# Side-chain substitutions in a minibinder for ribonuclease P protein

The target is the ribonuclease P protein component from a Planctomycetota bacterium.

Target sequence: MTSETTNQCLPRNVQLRSKRDYADVYANGVRVRGKYMRIVAAPTTKEVGARMGLSVGRKFESSAVSRNRVRRVLREAFRLQRHQLPALDLILIPNARGRSYRTPIIEDELLQLCADAWSKIEQG

Starting binder: EEEEERRLRERIRGFIVLMRNYMRMLIRLLLRYLETGDEEALERAMRLYRRFLRVASNNFRRHILAGDDDDEEVDPDELDLDDEELERRFARPQ

Computed backbone of the complex, before any changes:
Amino acid sequence: MTSETTNQCLPRNVQLRSKRDYADVYANGVRVRGKYMRIVAAPTTKEVGARMGLSVGRKFESSAVSRNRVRRVLREAFRLQRHQLPALDLILIPNARGRSYRTPIIEDELLQLCADAWSKIEQG
Amino acid sequence: EEEEERRLRERIRGFIVLMRNYMRMLIRLLLRYLETGDEEALERAMRLYRRFLRVASNNFRRHILAGDDDDEEVDPDELDLDDEELERRFARPQ
Repeated sequence: MTSETTNQCLPRNVQLRSKRDYADVYANGVRVRGKYMRIVAAPTTKEVGARMGLSVGRKFESSAVSRNRVRRVLREAFRLQRHQLPALDLILIPNARGRSYRTPIIEDELLQLCADAWSKIEQG
Repeated sequence: EEEEERRLRERIRGFIVLMRNYMRMLIRLLLRYLETGDEEALERAMRLYRRFLRVASNNFRRHILAGDDDDEEVDPDELDLDDEELERRFARPQ
């Protein structure tokens, strides 16, 4: 088993795993919105490249099963796209309750949102 | 003491990566200006440089000079928080 992949989780090194990680994203990050989700994004402090955290709570969806399904789609989309993303630390926040979250759609939106975030960071 | 040094070394590495990421963006914009005359790229580079100074100074001060940060581990699989709750829990206190 490699440290980078596990059967049902992202590798640990591409996840935001400390209070510092989340605090830095909120302090330095920019926010952009799309159809299915919004993100908070800041340039990463890690060599691995893009990293992610999730914000999927009860206000978005009261059913734990449904929340876990959305988490799986978001994580899978990130896992598949991460090598194409800029070196950003991300918090992914779903917007669209009641929509069918499908991995290819989320992959495309993630790429678009990260490009938008990068451009926004460049604007100062 | 060894743990404190290890944490400091990691914070220094993080600062270096942060600088490198900003420098890559800045260099790309400056090269675009030189190659194409894109005045907007130069303006973005100037704004990016100002942002870099602000973010880098804060990072260096908080994590390297002060030495205090919350390296407390968070299990992302146990988080069940909406955006507002997550920000309140992990962002700097108001």

All structures and binding effects described here are computed predictions, not measurements.

## Design 1

The starting binder, our first template, takes valine 17 to isoleucine and glutamate 87 to arginine. Val17 rests against target Thr45, Lys46 and Glu47, while Glu87 lies against target Tyr26 and forms a salt bridge with Arg31.

Binding is predicted to be preserved, and the template stays. Both new side chains keep the same neighbours. Arg87 puts a like charge beside target Arg31, so that salt bridge seems dispensable.

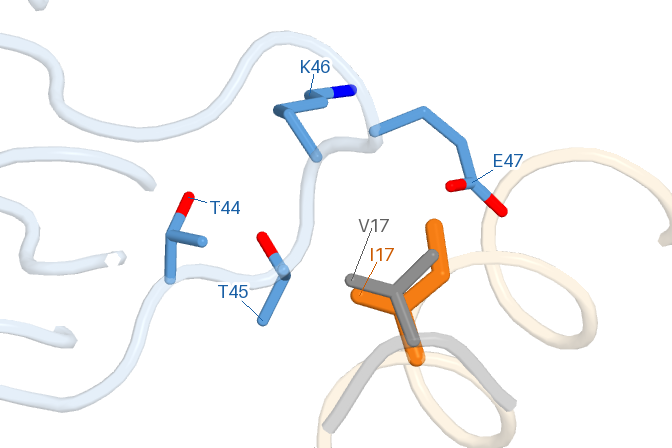
Valine 17 to isoleucine near target Thr45, Lys46 and Glu47, with the old side chain gray, the new one orange and target residues blue. Each close-up shows one of several predicted models, with close polar atoms joined by dashes; the text counts only contacts that most of the models share.

## Design 2

The substitutions are valine 74 to glutamine and phenylalanine 90 to tyrosine. Val74 makes a backbone hydrogen bond with target Arg17 and touches Ser18. Both binder residues contact target Lys19 and Tyr22.

Predicted affinity falls relative to the template, and no reliable pose emerges. Both substitutions add polarity to a shared patch that may prefer nonpolar partners.

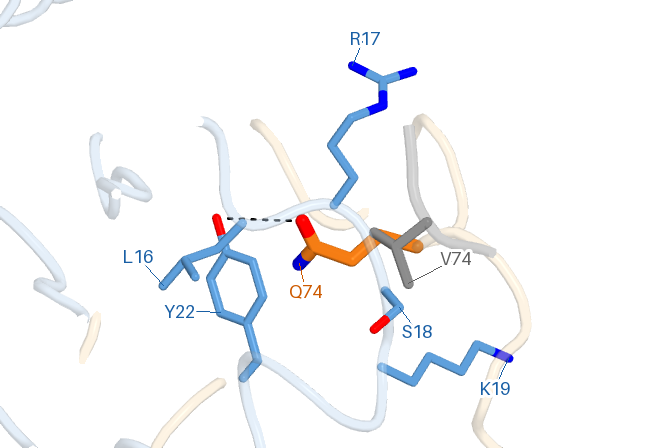
Valine 74 to glutamine beside target Arg17, Ser18, Lys19 and Tyr22.

## Design 3

Here we have glycine 14 to histidine and arginine 51 to glutamine. Gly14 grazes target Thr45, and Arg51 hydrogen-bonds to the backbone of target Asn28.

The predicted effect is strongly negative, with the binder's placement uncertain. Histidine may crowd the space glycine leaves, or glutamine may lack the reach and charge of arginine.

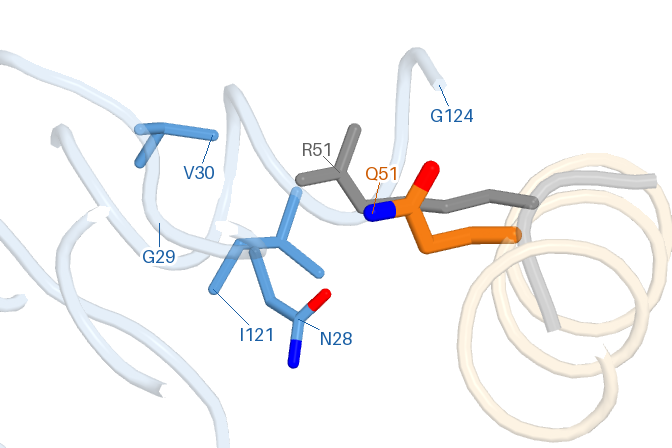
Arginine 51 to glutamine near target Asn28, Val30 and Ile121.

## Design 4

This design combines glutamate 72 to glutamine with alanine 91 to serine. Glu72 pairs backbone to backbone with target Lys19, and Ala91 just reaches target Tyr26.

Modelled binding is about unchanged, so neither is kept. Both contacts survive, and binder His63 now also leans against target Asp24. A backbone hydrogen bond needs no particular side chain, which probably explains the tolerance at 72.

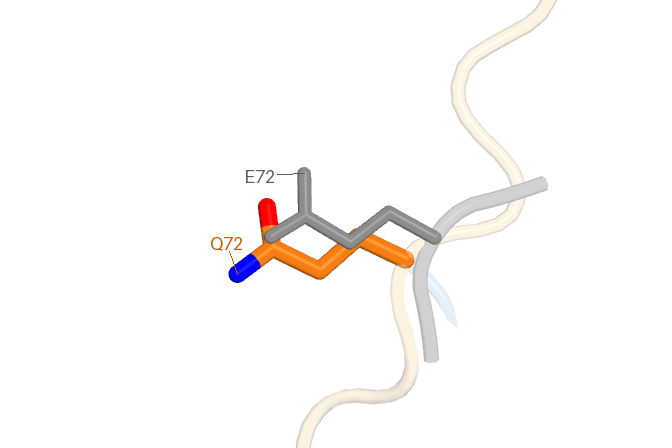
Glutamate 72 to glutamine, with no target residue close enough to draw.

## Design 5

Next come asparagine 59 to aspartate and aspartate 83 to tyrosine. Asn59 brushes target Thr45. Asp83 forms a salt bridge with target Arg38, contacts Ile93 and hydrogen-bonds through its backbone to Ser55.

This variant has lower computed affinity and no dependable pose. Tyrosine may be too bulky against the target's strands, though the new charge at 59 could also be responsible.

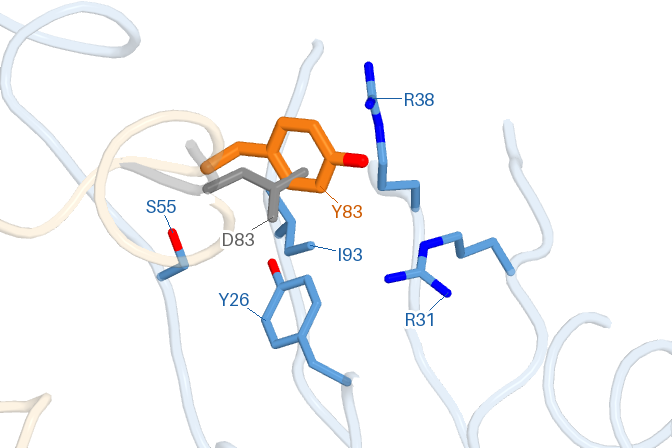
Aspartate 83 to tyrosine near target Arg38, Ser55 and Ile93.

## Design 6

The pair is arginine 20 to tyrosine and valine 55 to histidine. Binder Arg20 forms a salt bridge with target Glu47, and Val55 sits against target Asn28.

The predicted effect on binding is positive, and this becomes the template. Tyr20 has no lasting target contact, but His55 both touches Asn28 and hydrogen-bonds to it. Binder Leu18 also gains contact with target Pro43. A polar ring suits an amide partner, making His55 a plausible contributor, although it is not tested alone.

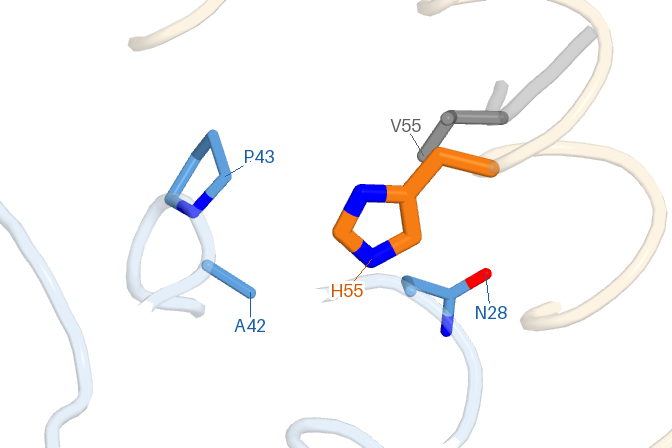
Valine 55 to histidine beside target Asn28, Ala42 and Pro43.

## Design 7

The new template takes arginine 28 to valine and aspartate 71 to arginine. Arg28 forms a salt bridge with target Glu122, while Asp71 lightly touches target Ser18 and Arg20.

Binding is expected to hold about level, and the template is retained. Neither replacement keeps a consistent contact, suggesting that these interactions contribute little here.

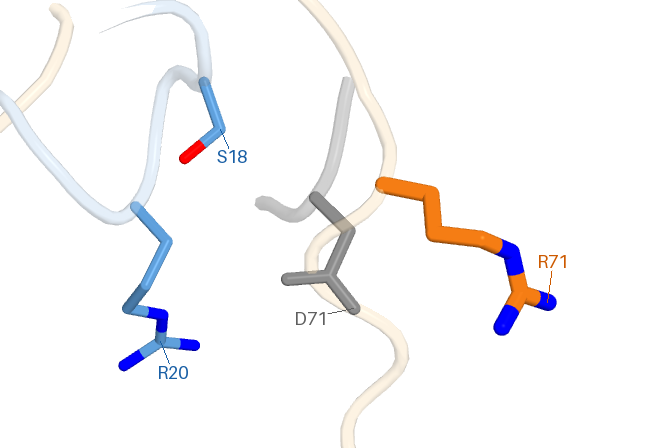
Aspartate 71 to arginine near target Ser18 and Arg20.

## Design 8

The substitutions are asparagine 21 to arginine and leucine 86 to glutamine. Asn21 hydrogen-bonds to the backbone of target Thr44, and Leu86 nestles against target Tyr22, Tyr26 and Ser55.

Predicted affinity rises, and both go into the template. Arg21 hydrogen-bonds to the backbones of target Thr44 and Lys46 and reaches Ala87. Gln86 stays against target Tyr26 and Ser55, adding hydrogen bonds to Tyr26 and the Leu54 backbone. Either may help by satisfying polar groups that the old side chain could not.

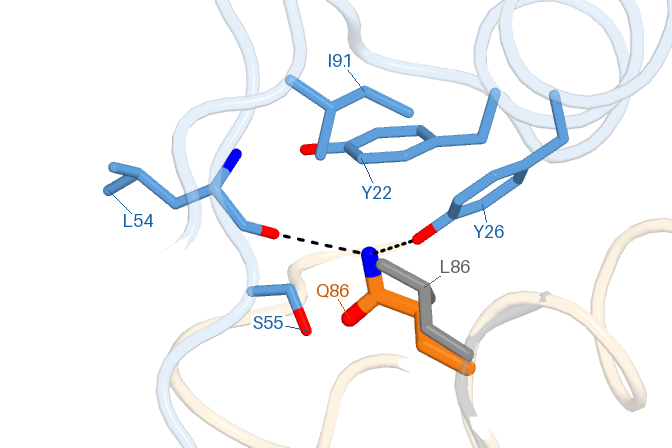
Leucine 86 to glutamine among target Tyr22, Tyr26, Leu54 and Ser55.

## Design 9

This design has glutamate 73 to tyrosine and aspartate 82 to glycine. Glu73 forms a salt bridge with target Arg12. Asp82 lies along target Gly57 and Lys59, hydrogen-bonding to the backbones of Arg58 and Lys59.

The modelled effect is negative. Tyr73 only skims target Arg17, and Gly82 only skims Arg38. The likely cost is losing acidic groups from a basic surface, including the one that grips the target loop.

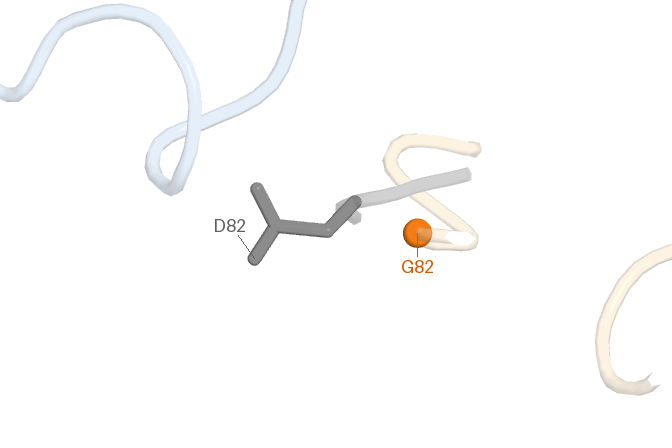
Aspartate 82 to glycine, with the old binder laid onto the new pose and no target residue close enough to draw.

## Design 10

Now arginine 51 to leucine accompanies aspartate 80 to glutamate. In this template, Arg51 lightly contacts target Asn28, Val30, Ile121 and Gly124. Asp80 forms salt bridges with target Arg58, Arg67 and Arg71.

Binding is predicted to be severely impaired. Leu51 still brushes Asn28 and Ile121. Glu80 keeps Arg67 and Arg71 but loses Arg58, and binder Asp77 loses its bridge to Arg71. The arginine cluster may need aspartate's shorter reach, but Arg51 could matter more than its light contacts suggest.

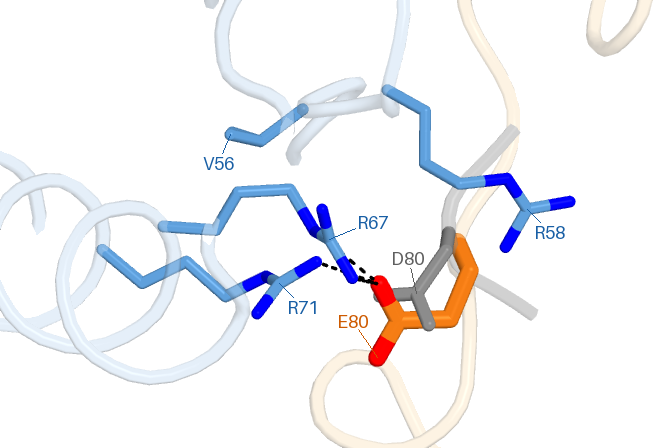
Aspartate 80 to glutamate among target Arg58, Arg67 and Arg71.

## Design 11

The same positions take arginine 51 to methionine and aspartate 80 to threonine. Again, Arg51 starts near target Asn28 and Asp80 in the target's arginine cluster.

Computed affinity drops sharply, and the pose is unresolved. Threonine cannot form salt bridges, which may explain it. However, every design replacing Arg51 fares much worse, so Asp80's share is unclear.

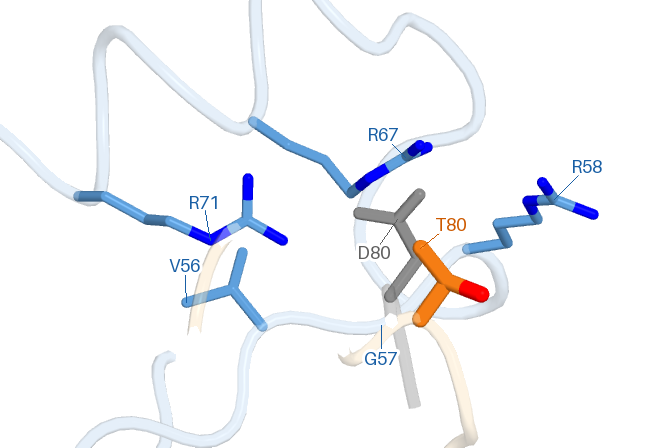
Aspartate 80 to threonine near target Arg58, Arg67 and Arg71.

## Design 12

The pair is glutamate 72 to serine and glutamate 84 to leucine. Glu72 rests against target Lys19 and shares a backbone hydrogen bond with it, while Glu84 grazes target Lys59.

The effect on predicted binding is negative. Ser72 keeps only the backbone bond, Leu84 finds no stable partner, and binder Asp71 loses its hydrogen bonds to target Ser18 and Arg20. Since glutamine is tolerated at 72, a shorter side chain there or the lost acid at 84 is a likelier cause than charge at 72.

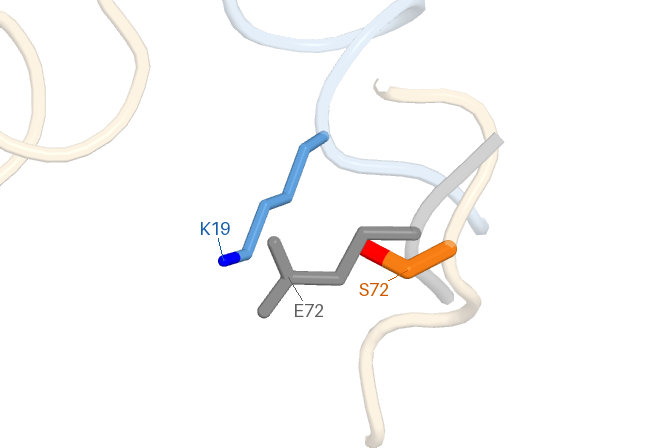
Glutamate 72 to serine beside target Lys19.

## Design 13

Here the substitutions are leucine 18 to threonine and aspartate 77 to asparagine. Leu18 covers target Pro43 and Thr45, and Asp77 forms salt bridges with target Arg71 and Arg75.

Modelled binding is greatly weakened, with no trustworthy pose. Threonine offers less nonpolar surface and asparagine removes a complementary charge, so either could be responsible.

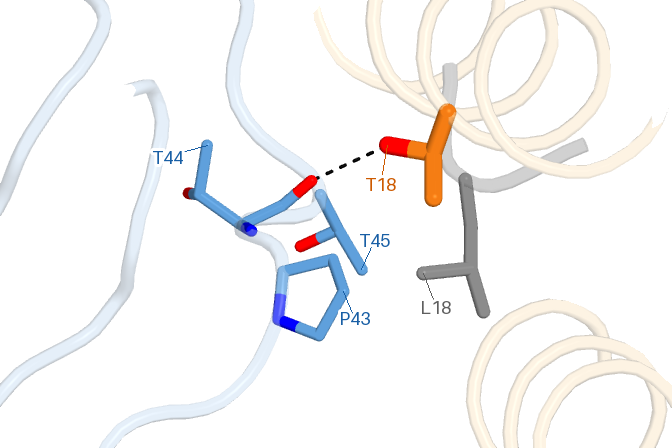
Leucine 18 to threonine near target Pro43, Thr44 and Thr45.

## Design 14

This design pairs tyrosine 22 to leucine with aspartate 77 to glutamate. Binder Tyr22 lies against target Pro43, and Asp77 engages target Arg71 and Arg75.

Expected affinity is far below the template's, and the placement is uncertain. Aromatic rings stack well on proline, which leucine cannot reproduce. Glutamate keeps the charge, so any cost at 77 probably involves geometry.

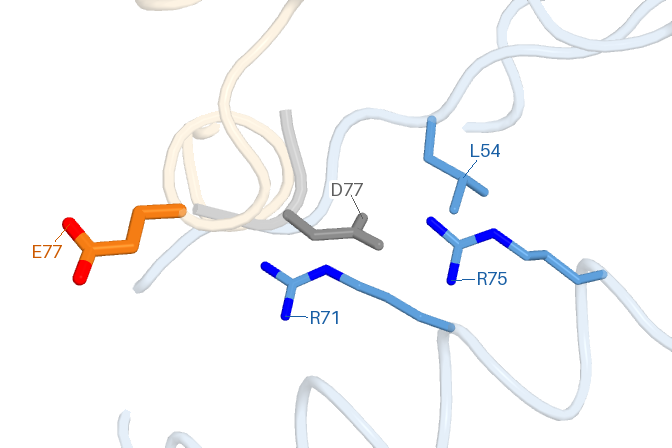
Aspartate 77 to glutamate near target Arg71 and Arg75, with the variant laid onto the earlier design's pose.

## Design 15

Next are leucine 18 to tyrosine and histidine 55 to aspartate. Leu18 contacts target Pro43 and Thr45, and His55 rests against target Asn28.

The computed effect is strongly negative, and no convincing pose forms. With both threonine and tyrosine faring poorly, position 18 may need a medium-sized nonpolar group, though Asp55 could account for this loss.

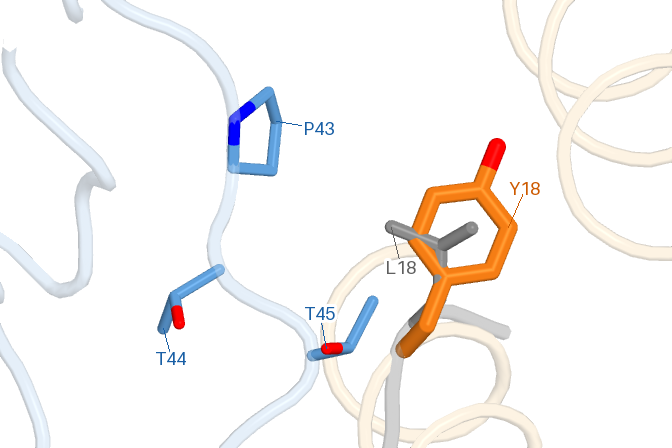
Leucine 18 to tyrosine near target Pro43, Thr44 and Thr45.

## Design 16

The substitutions are tyrosine 22 to methionine and arginine 44 to leucine. Binder Tyr22 meets target Pro43, while Arg44 lightly touches target Glu122 and Gln123.

Binding is predicted to be much poorer, without a settled pose. This again fits a need for a ring at 22, but removing a positive charge near Glu122 may contribute.

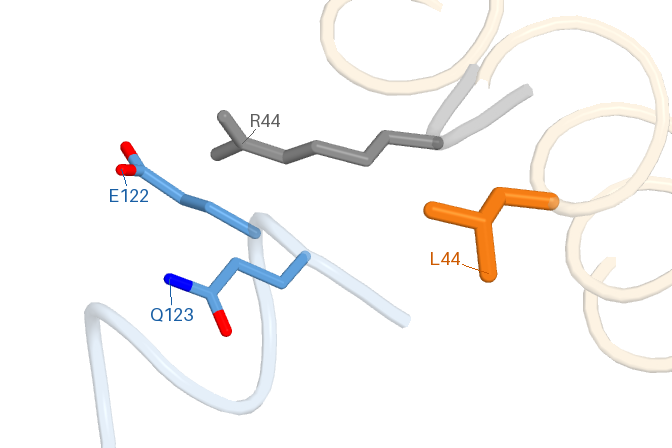
Arginine 44 to leucine beside target Glu122 and Gln123.

## Design 17

Glutamate 10 to isoleucine is combined with histidine 55 to aspartate. Glu10 just reaches target Lys46, and His55 contacts target Asn28.

Predicted affinity decreases steeply. Ile10 has no persistent contact, and Asp55 still touches Asn28. Elsewhere, binder Leu18 loses target Pro43 and Asp71 loses Ser18, while Arg51 regains its hydrogen bond to the Asn28 backbone. Both Asp55 designs fare badly, suggesting that an acid is unwelcome here, although the local contacts do not show why.

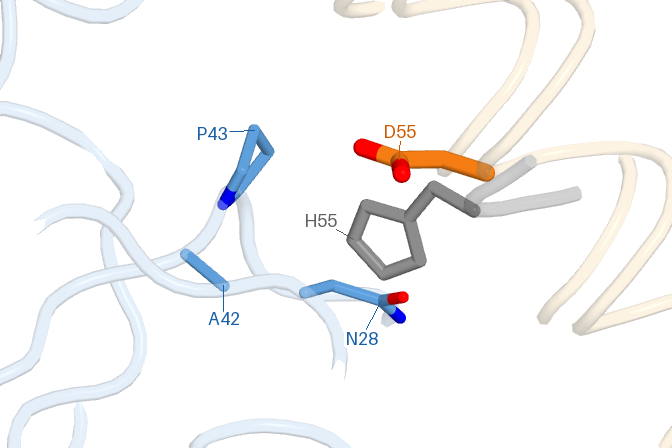
Histidine 55 to aspartate near target Asn28, Ala42 and Pro43.

## Design 18

This design has methionine 19 to valine and aspartate 83 to proline. Met19 makes no regular target contact. Asp83 engages target Arg38, Ser55 and Ile93.

The predicted effect is positive, and both substitutions are kept. Val19 remains out of contact, and Pro83 retains only Ile93. Binder Glu84 takes over the Arg38 salt bridge, Glu78 pairs with target Lys19, and Leu79 makes a backbone hydrogen bond with target Val56. Asp77 loses its salt bridges, so these appear dispensable here. Proline may steady the start of the binder's fourth helix while fitting better than tyrosine, though Val19 could help indirectly.

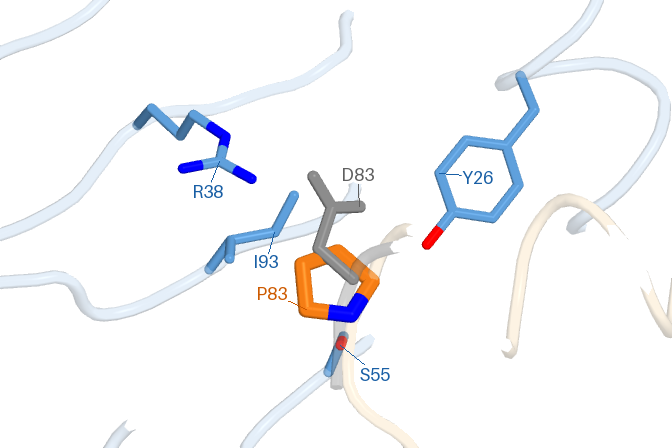
Aspartate 83 to proline near target Arg38, Ser55 and Ile93.

## What this target wants from a binder

Design 18 is the best overall, with a confident modelled interface and far better predicted binding than the start. It carries Val19, Tyr20, Arg21, His55, Pro83 and Gln86.

Final binder: EEEEERRLRERIRGFIVLVYRYMRMLIRLLLRYLETGDEEALERAMRLYRRFLRHASNNFRRHILAGDDDDEEVDPDELDLDPEEQERRFARPQ

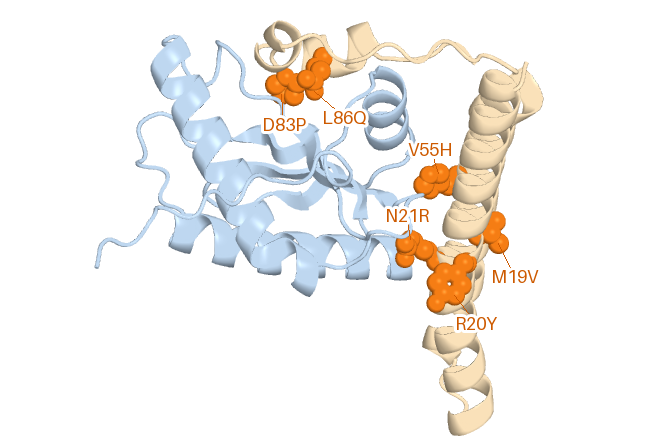
The final complex, with the target pale blue, the binder pale orange and side chains that differ from the start as orange spheres.

Since every design changes two positions, individual preferences are inferences. On the binder's first two helices, the predictions favor leucine at 18 and an aromatic ring at 22 against target Pro43, plus a long hydrogen-bond donor at 21 for the target's Thr44 to Lys46 backbone. They also favor Arg51 and His55 near target Asn28. Binder Met25 and Leu48 provide nonpolar contact around target Ile121 but are untested.

Farther along the binder, the predictions favor acids facing the basic target surface: Asp80 at Arg67 and Arg71, Asp82 at the Arg58 and Lys59 backbone, and Glu84 at Arg38. They also favor nonpolar Val74 and Phe90 against target Lys19 and Tyr22, compact proline at 83, and glutamine at 86 to hydrogen-bond with target Tyr26.

The changes to avoid, on these predictions, are replacing Arg51, putting an acid at 55, resizing Leu18, removing the ring at 22, adding bulk at 83, and altering Asp77, Asp80 or Asp82. Even aspartate to glutamate appears only in much poorer designs, whereas the salt bridges from binder positions 28 and 87 can go with little predicted cost.